# A nanobody against a DinB-like protein, mutation by mutation

Let's begin with the surface our binder covers: a patch of helices and loops on a bacterial DinB-like domain-containing protein, where aromatic rings lie among histidines and charged side chains.

Here is the target: MFSVARDWNPKQKRLKNIILNEDKFNETIELIQDLHSMVHSHDVYGRNIPTLEDELWEGLDKKTFVTMPTKEDVTIAWNIWHITRIEDLTVNILIADEIQEFKRQNWPARLNIEVSDTGNAMSDDEIISLSEKINMEELREYRKAVGKRTREVILKLKPDDFKKKVQKTRLNRILDEGGVLDVEDSKWLLDFWGKKNIAGLILMPITRHQVVHLNDSLKLKKKCSRLI

And here is the starting nanobody: QVQLVESGGGMVQPGGSLRLSCAASGFTFSDYMMSWVRRAPGKGPEWVSVITGKSFDTSYADSVEGRFTISRDNAKNTLYLQMNSLKPEDTALYYCARTSSFESLDGVDYWGQGTQVTVSS

The two are predicted to dock like this:
């Protein structure tokens, strides 16, 4: 049984301690892959044991996927959208300087959506609208595609990459491509990412951020089973 | 009028725990990012932790990571800081702050009066 305290926290702490030490590069890559594999489908890394992501999708019906149990909650759909968009933007644009996955495979049409941003500025009504409209199966496939792209980017990292600063031109691309909205509740992300090096992107958006939202989604799944 | 009122401070021995609260009023609490900031004796303000309004994204200063947990209850207009494994260097006046900046003091527009935390044998 997965436990954040047992299975995640010691590895995250070790990674933070060694990620800027070039002598520890091989261990760093192994830790990044290990943590990243826990927050994606077992298919992304070829694991034999269900991951936290697999547990979330197991028996997940559309009603549960779109339900906002209280006004203090988000939806599972929004959580998955949010973490996947942030991974895609930070890995493929900020780290790799490549085309984001969202633009590569006609994902907006497949997902049945008009939005492209991270969802930070969405009202409750906008979260509900996103959740009801987004194609559930295609969101799962988009998430897998992003996870596989991230795995490939991780494998190309070199020992001196972790200290490199996020470039302003790449932040401008995120804004221009609609990943972040030019409003206060969204654009603070550009300032936040702009103060990071590659290590900082790995430690937060690619790893810890995702486990937090996946755990919240498992709590939402449980809440919704009790509403029946 | 924006008001931020902190409570829950006190004296505790090293290794102890405290939970700080901040009651917010005068604005739509859930629309705003909130942070904890502390001021140790003789020092300037130090950003401690932040939480976003609706997505609940969090971040922590290196000095408190793994020991402190920020949370919020938007229905109660209340911000929290659970502080565990407290150290003498955590001794400070702790402020609740409304902010537009995720990991800095640059965007703070309103501060509370603060609550004193003292960690000593």
């Amino acid at each position: 049984m997965f436990s954040v305290a047992r299975d995640w926290n010691p590895k995250q702490k070790r990674l933070k301690n060694i990620i800027l030490n070039e002598d520890k590069f091989n261990e760093t890559i192994e830790l990044i892959q290990d943590l990243h594999s826990m927050v994606h489908s077992h298919d992304v890394y070829g694991r034999n044991i269900p991951t936290l992501e697999d547990e979330l999708w197991e028996g997940l019906d559309k009603k549960t996927f779109v339900t906002m149990p209280t006004k203090e909650d988000v939806t599972i759909a929004w959580n998955i959208w949010h973490i996947t968009r942030i991974e895609d933007l930070t890995v493929n644009i900020l780290i790799a300087d490549e085309i984001q996955e969202f633009k590569r495979q006609n994902w907006p049409a497949r997902l049945n959506i008009e939005v492209s941003d991270t969802g930070n500025a969405m009202s409750d009504d906008e979260i509900i609208s996103l959740s009801e409209k987004i194609n559930m199966e295609e969101l799962r496939e988009y998430r897998k595609a992003v996870g596989k792209r991230t795995r490939e980017v991780i494998l190309k990292l070199k020992p001196d990459d972790f200290k490199k600063k996020v470039q302003k031109t790449r932040l401008n691309r995120i804004l221009d491509e609609g990943g972040v909205l030019d409003v206060e509740d969204s654009k603070w992300l550009l300032d936040f990412w702009g103060k990071k090096n590659i290590a900082g992107l790995i430690l937060m958006p690619i790893t810890r951020h995702q486990v937090v939202h996946l755990n919240d989604s498992l709590k939402l799944k449980k809440k919704c089973s009790r509403l029946i | 009028q924006v008001q931020l009122v902190e409570s829950g401070g006190g004296m505790v021995q090293p290794g102890g725990s405290l939970r700080l609260s901040c009651a917010a009023s005068g604005f739509t609490f859930s629309d705003y990012m909130m942070s904890w900031v502390r001021r140790a004796p003789g020092k300037g303000p130090e950003w401690v932790s932040v939480i976003t309004g609706k997505s609940f994204d969090t971040s922590y200063a290196d000095s408190v990571e793994g020991r402190f947990t920020i949370s919020r209850d938007n229905a109660k207009n209340t911000l929290y800081l659970q502080m565990n494994s407290l150290k003498p260097e955590d001794t400070a006046l702790y402020y609740c702050a409304r902010t537009s900046s995720f990991e800095s003091l640059d965007g703070v527009d309103y501060w509370g009066q603060g609550t004193q935390v003292t960690v000593s044998s």

Every structure and outcome here is a model's prediction, not an experimental measurement. Numbering runs sequentially along each chain, rather than following an antibody scheme.

At the outset, the binder's M33 in CDR1 and T52 in CDR2 rest against target W188. Also in CDR2, S55 meets target W78, and D57 hydrogen-bonds to target H82, H209 and H213. CDR3 contributes F102 and E103, while framework residues D62 and E65 form salt bridges with target K16 and R208. We compare each design with the best so far, which we call the parent sequence.

## F102L

If F102L is introduced, the predicted verdict for binding is impairment. In the parent sequence, this CDR3 phenylalanine lies against target W188 and F192. With leucine, the binder cannot be placed reliably. Leucine is still hydrophobic, so the size or flatness of the ring may be what matters. We keep F102.

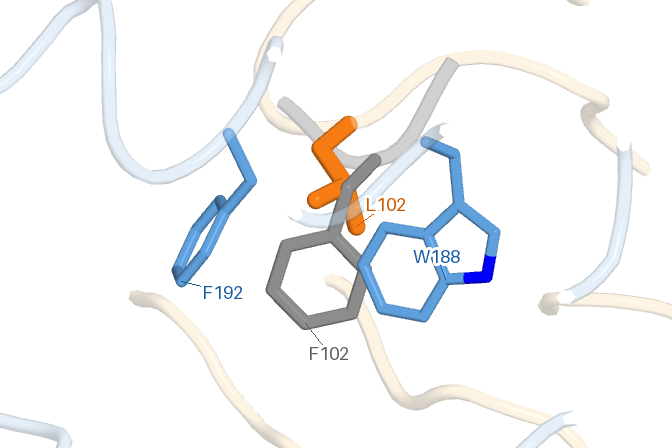
F102L beside target W188 and F192, with the old side chain in gray, the new one in orange and target residues in blue. Throughout, dashed lines are the polar contacts of just the one model drawn; the discussion ignores those that don't recur across predictions.

## S104Y

We evaluate S104Y for its effect on binding, and the computed call is favorable. Serine at this CDR3 position only grazes target K195, whereas tyrosine packs against it. Lysine has a long hydrocarbon stem, which a larger side chain can plausibly cover. This design becomes the parent sequence.

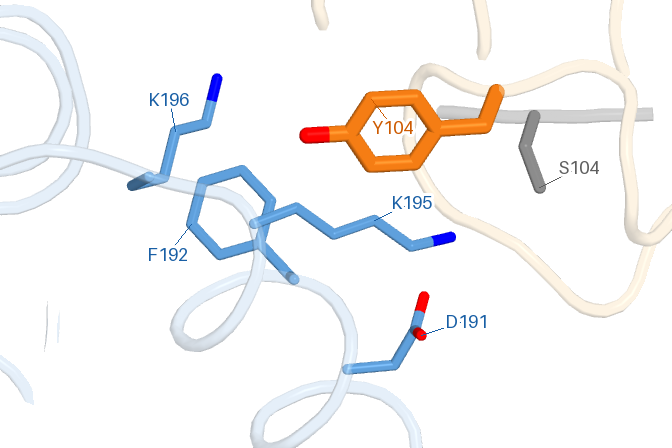
S104Y with target D191, F192, K195 and K196.

## S101R

The expected effect of S101R is that binding gets much weaker. This CDR3 serine makes only slight contact with target D191. You might imagine arginine pairing with that aspartate, but no dependable arrangement of the complex emerges. Perhaps there is too little room for so long a side chain. Serine stays.

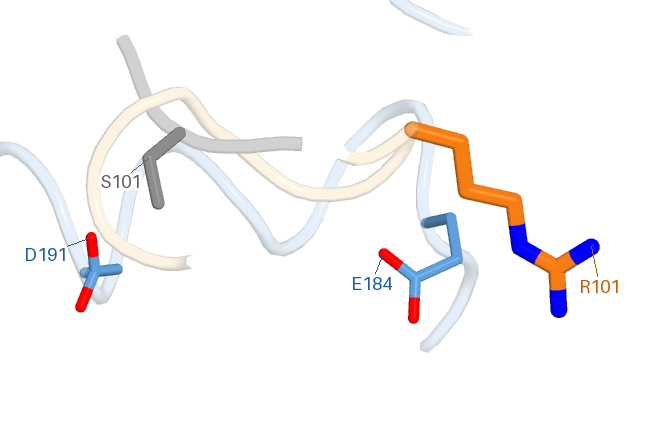
S101R laid onto the parent sequence's pose, with target E184 and D191.

## Y104E

When Y104E is introduced, the modelled complex is about as tight as before. Glutamate lies against target K195, as tyrosine does. That suggests reaching the lysine matters more here than having an aromatic ring. With no clear gain, the parent sequence retains Y104.

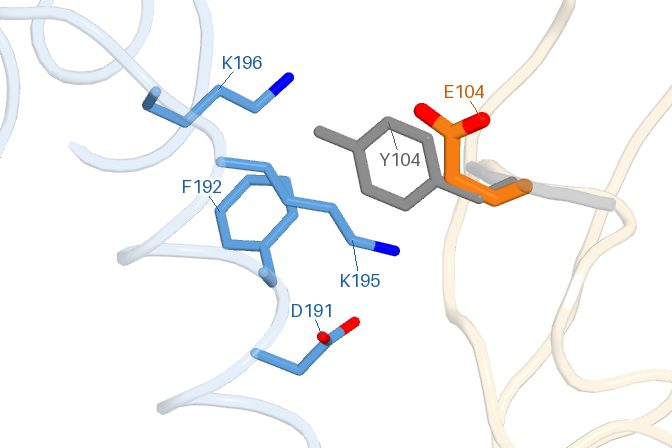
Y104E with target D191, F192, K195 and K196.

## F56H

For the F56H variant, the predicted strength of binding grows. Phenylalanine at this CDR2 position merely brushes target E72. Histidine settles against target W78, M122 and I127 and hydrogen-bonds to the backbone of target G119 and N120. A ring with polar nitrogens seems to suit this mixture of nonpolar side chains and available backbone.

Nearby, binder K54 gains a salt bridge to target D185, while binder S55 gives up its packing on target W78. We carry H56 forward alongside Y104.

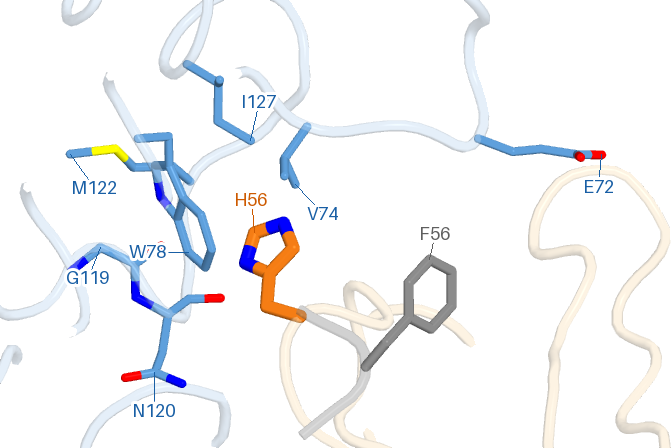
F56H among target E72, W78, G119, N120, M122 and I127.

## K54G and Y104A

For K54G with Y104A, the computed call is worse. In CDR2, K54 rests on target A121 and engages target D185 through both a salt bridge and a backbone hydrogen bond. Glycine preserves only the backbone bond. Binder Y104 by now just skims target K196, and alanine just skims target K195. Losing the lysine's contacts is a plausible cost, but we cannot separate the mutations, and we keep neither.

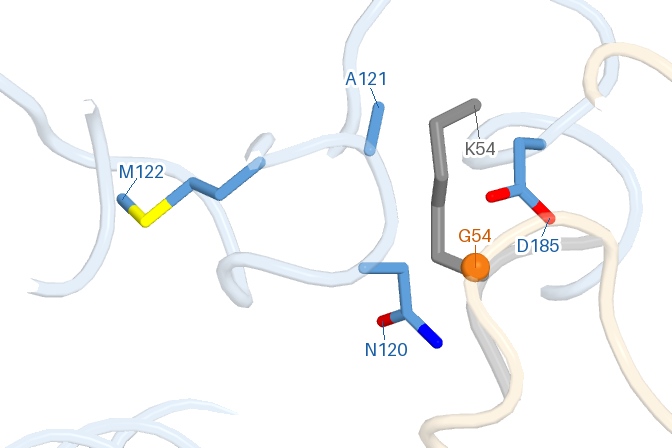
K54G with target N120, A121, M122 and D185.

## S30N and E103R

If S30N and E103R are introduced, the predicted verdict is severe impairment. S30, in CDR1, hardly reaches target D185. E103, in CDR3, leans on target F192 and forms a salt bridge with target K196. The variant has no trustworthy placement to inspect. Putting a positive charge beside that lysine is the natural suspect, although S30N may contribute. The parent sequence stands.

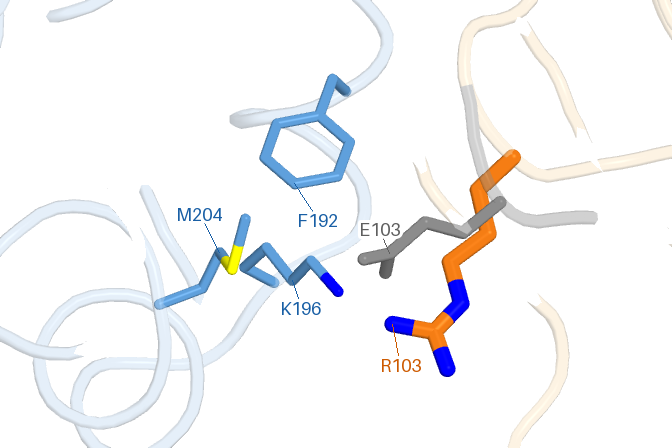
E103R with target F192, K196 and M204.

## E103Y

We evaluate E103Y on its own, and the modelled call is strongly unfavorable. Again, the binder's position on the target is uncertain. Tyrosine could in principle pack against target F192, but it cannot supply glutamate's charge for target K196. Both replacements at this position remove an acid and add bulk, and either change could matter. We keep E103.

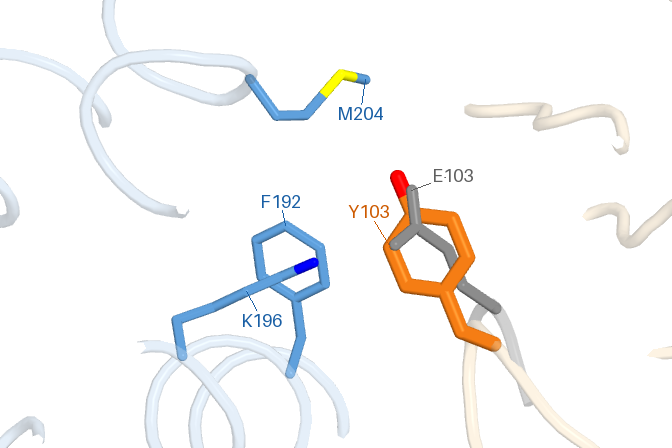
E103Y with target F192, K196 and M204.

## T52V

The expected effect of T52V is that binding gets weaker. Valine exchanges threonine's hydroxyl for a methyl group, and both residues sit against target W188. The difference appears further along CDR2, where H56 loses its packing on target W78 and its hydrogen bond to the backbone of target N120. The hydroxyl may therefore help hold the loop in shape. Threonine stays.

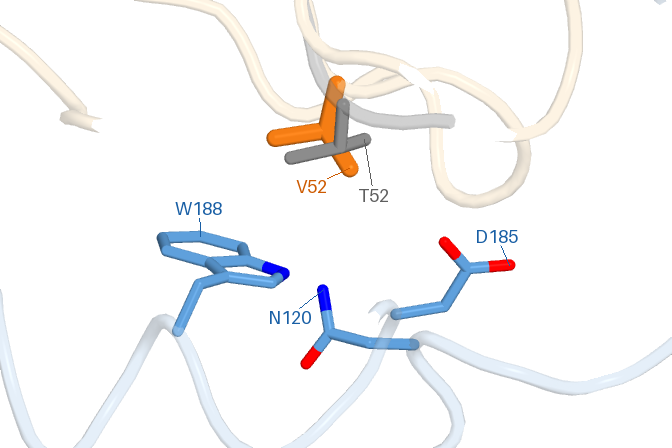
T52V with target N120, D185 and W188.

## S101E and Y104Q

When S101E and Y104Q are introduced, the predicted complex is weaker. In the current parent sequence, S101 hydrogen-bonds to target K195. Glutamate forms a salt bridge there, but it also approaches the like charge of target D191, and binder D106 loses its own bridge to that lysine. At binder position 104, glutamine trades a glancing contact with target K196 for one with K195. The new bridge may cost more than it returns, though neither mutation is isolated. We drop both.

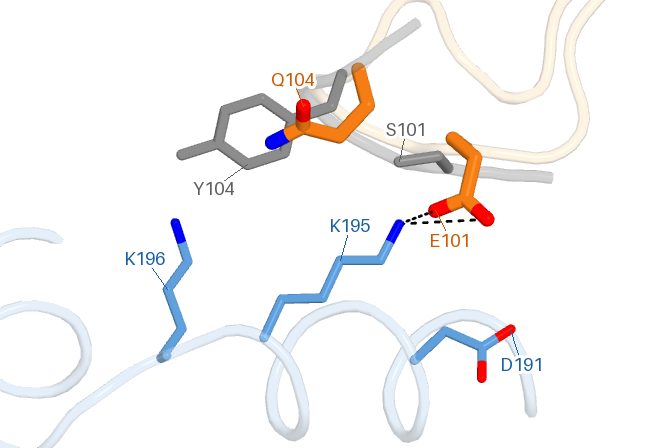
S101E and Y104Q with target D191, K195 and K196.

## D31Y and T52V

For the variant with D31Y and T52V, the computed strength of binding shrinks. In CDR1, D31 grazes target E184 and D185, and tyrosine grazes only the latter. Binder V52 still meets target W188, but binder H56 again loses its hold on target W78 and N120. Binder S55 returns to target W78, and binder K54 loses its bridge to target D185. This resembles T52V alone, suggesting the same disturbance of CDR2. Neither mutation goes forward.

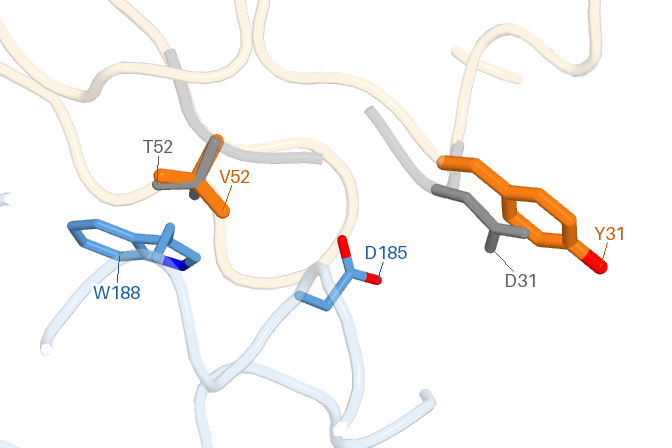
T52V and D31Y with target D185 and W188.

## S101Y and Y104W

For S101Y with Y104W, the predicted call is far worse. The parent sequence has S101 hydrogen-bonded to target K195 and Y104 lightly touching target K196. With both enlarged, we get no credible picture of the complex. Crowding at binder position 101 would fit the arginine result, but the tryptophan could also be responsible. We set this design aside.

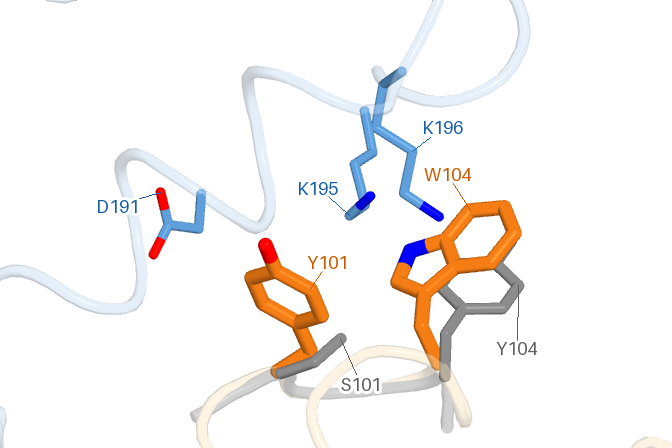
S101Y and Y104W with target D191, K195 and K196.

## M33F

If M33F is introduced, the modelled verdict for binding is essentially no change. Methionine and phenylalanine both rest against target W188 from CDR1. This position apparently accepts either a flexible hydrophobic chain or a ring. The parent sequence keeps M33.

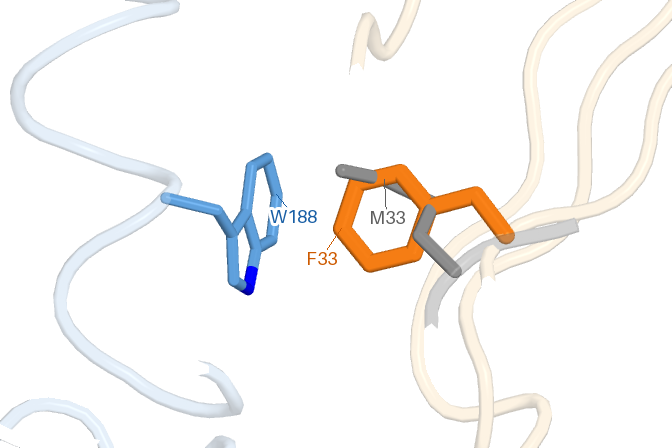
M33F with target W188.

## H56M

We evaluate H56M, and the predicted call for binding is unfavorable. Histidine packs against target W78, M122 and I127 and bonds to the backbone of target G119 and N120. Methionine only brushes target E72; the binder shifts, and its S55 moves back against target W78. Notice the resemblance to phenylalanine here: hydrophobic character alone seems insufficient without histidine's hydrogen bonds. H56 stays.

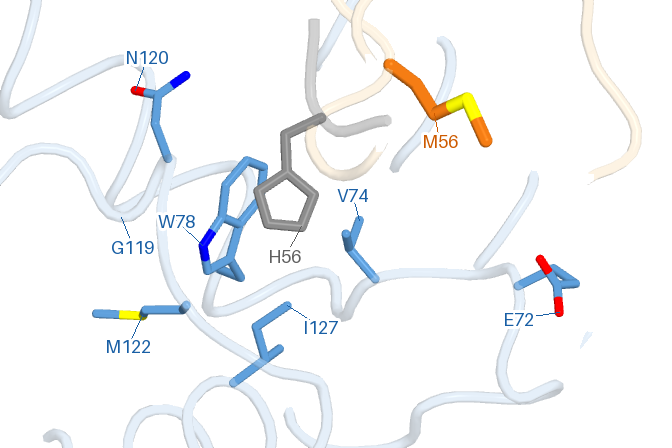
H56M among target E72, W78, G119, N120, M122 and I127.

## G53A and S101T

The expected effect of G53A with S101T is that binding gets stronger. In CDR2, G53 makes a backbone hydrogen bond to target D185, which alanine scarcely contacts. In CDR3, serine's hydrogen bond to target K195 gives way to threonine's faint contacts with target D191 and K195. These contacts do not explain the gain, and we cannot credit either mutation alone. Both enter the parent sequence.

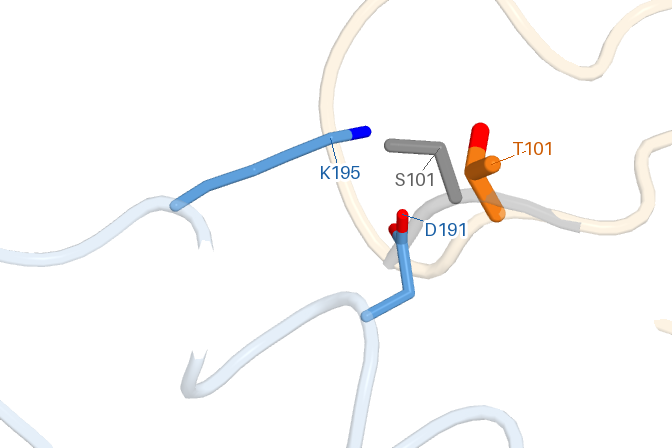
S101T with target D191 and K195.

## A53Y and T101S

When A53Y and T101S are introduced, the modelled complex is tighter. Where alanine hardly meets target D185, tyrosine spreads across target E184, D185 and W188. The restored serine, like threonine, only skims target D191 and K195, while binder Y104 gains packing on target F192. The surface covered by the new tyrosine offers a reasonable explanation, although the mutations are tested together. We keep both.

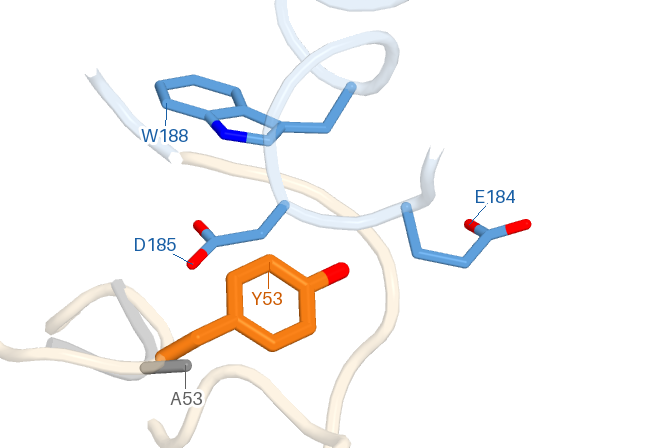
A53Y with target E184, D185 and W188.

## G53Y, F56H and S104Y together

That last design is the best of the series, and it is predicted to bind far better than the starting nanobody. Its net mutations are G53Y, F56H and S104Y.

Here is its sequence: QVQLVESGGGMVQPGGSLRLSCAASGFTFSDYMMSWVRRAPGKGPEWVSVITYKSHDTSYADSVEGRFTISRDNAKNTLYLQMNSLKPEDTALYYCARTSSFEYLDGVDYWGQGTQVTVSS

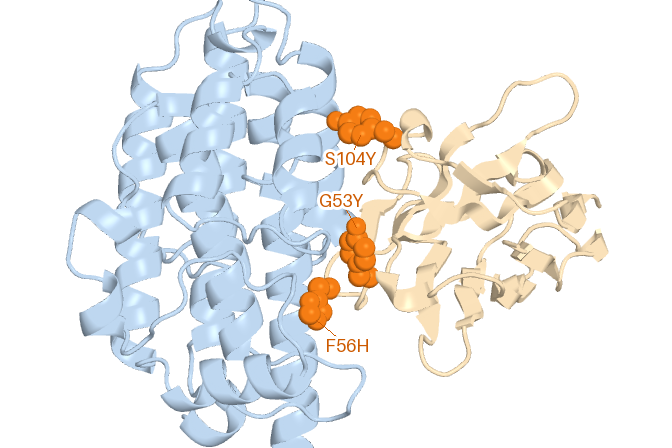
The whole final complex, with the target in pale blue, the binder in pale orange and side chains that differ from the start as orange spheres.

So what does this target want from a binder? The predictions favor covering its aromatic patch. Binder M33, T52, Y53 and F102 gather around target W188, while binder F102, E103 and Y104 meet target F192. Position 102 prefers phenylalanine to leucine, whereas 33 accepts methionine or phenylalanine. Position 104 seems to need enough reach for target K195, which tyrosine or glutamate provides.

They also favor polar anchors. Binder H56 combines packing on target W78 with a hydrogen bond to the backbone of target N120, apparently supported by threonine at binder position 52. Binder K54 pairs with target D185. Binder D57 hydrogen-bonds to target H82, N120, H209 and H213, binder D62 pairs with target K16 and R208, and binder D106 with target K195, though these aspartates are never varied.

Finally, the predictions favor keeping binder position 101 small and polar, and keeping glutamate at 103, even though its bridge to target K196 is absent from the final model. They argue against purely hydrophobic replacements at 52 and 56, against bulk or charge at 101, and against exchanging the acid at 103 for a large aromatic or basic side chain.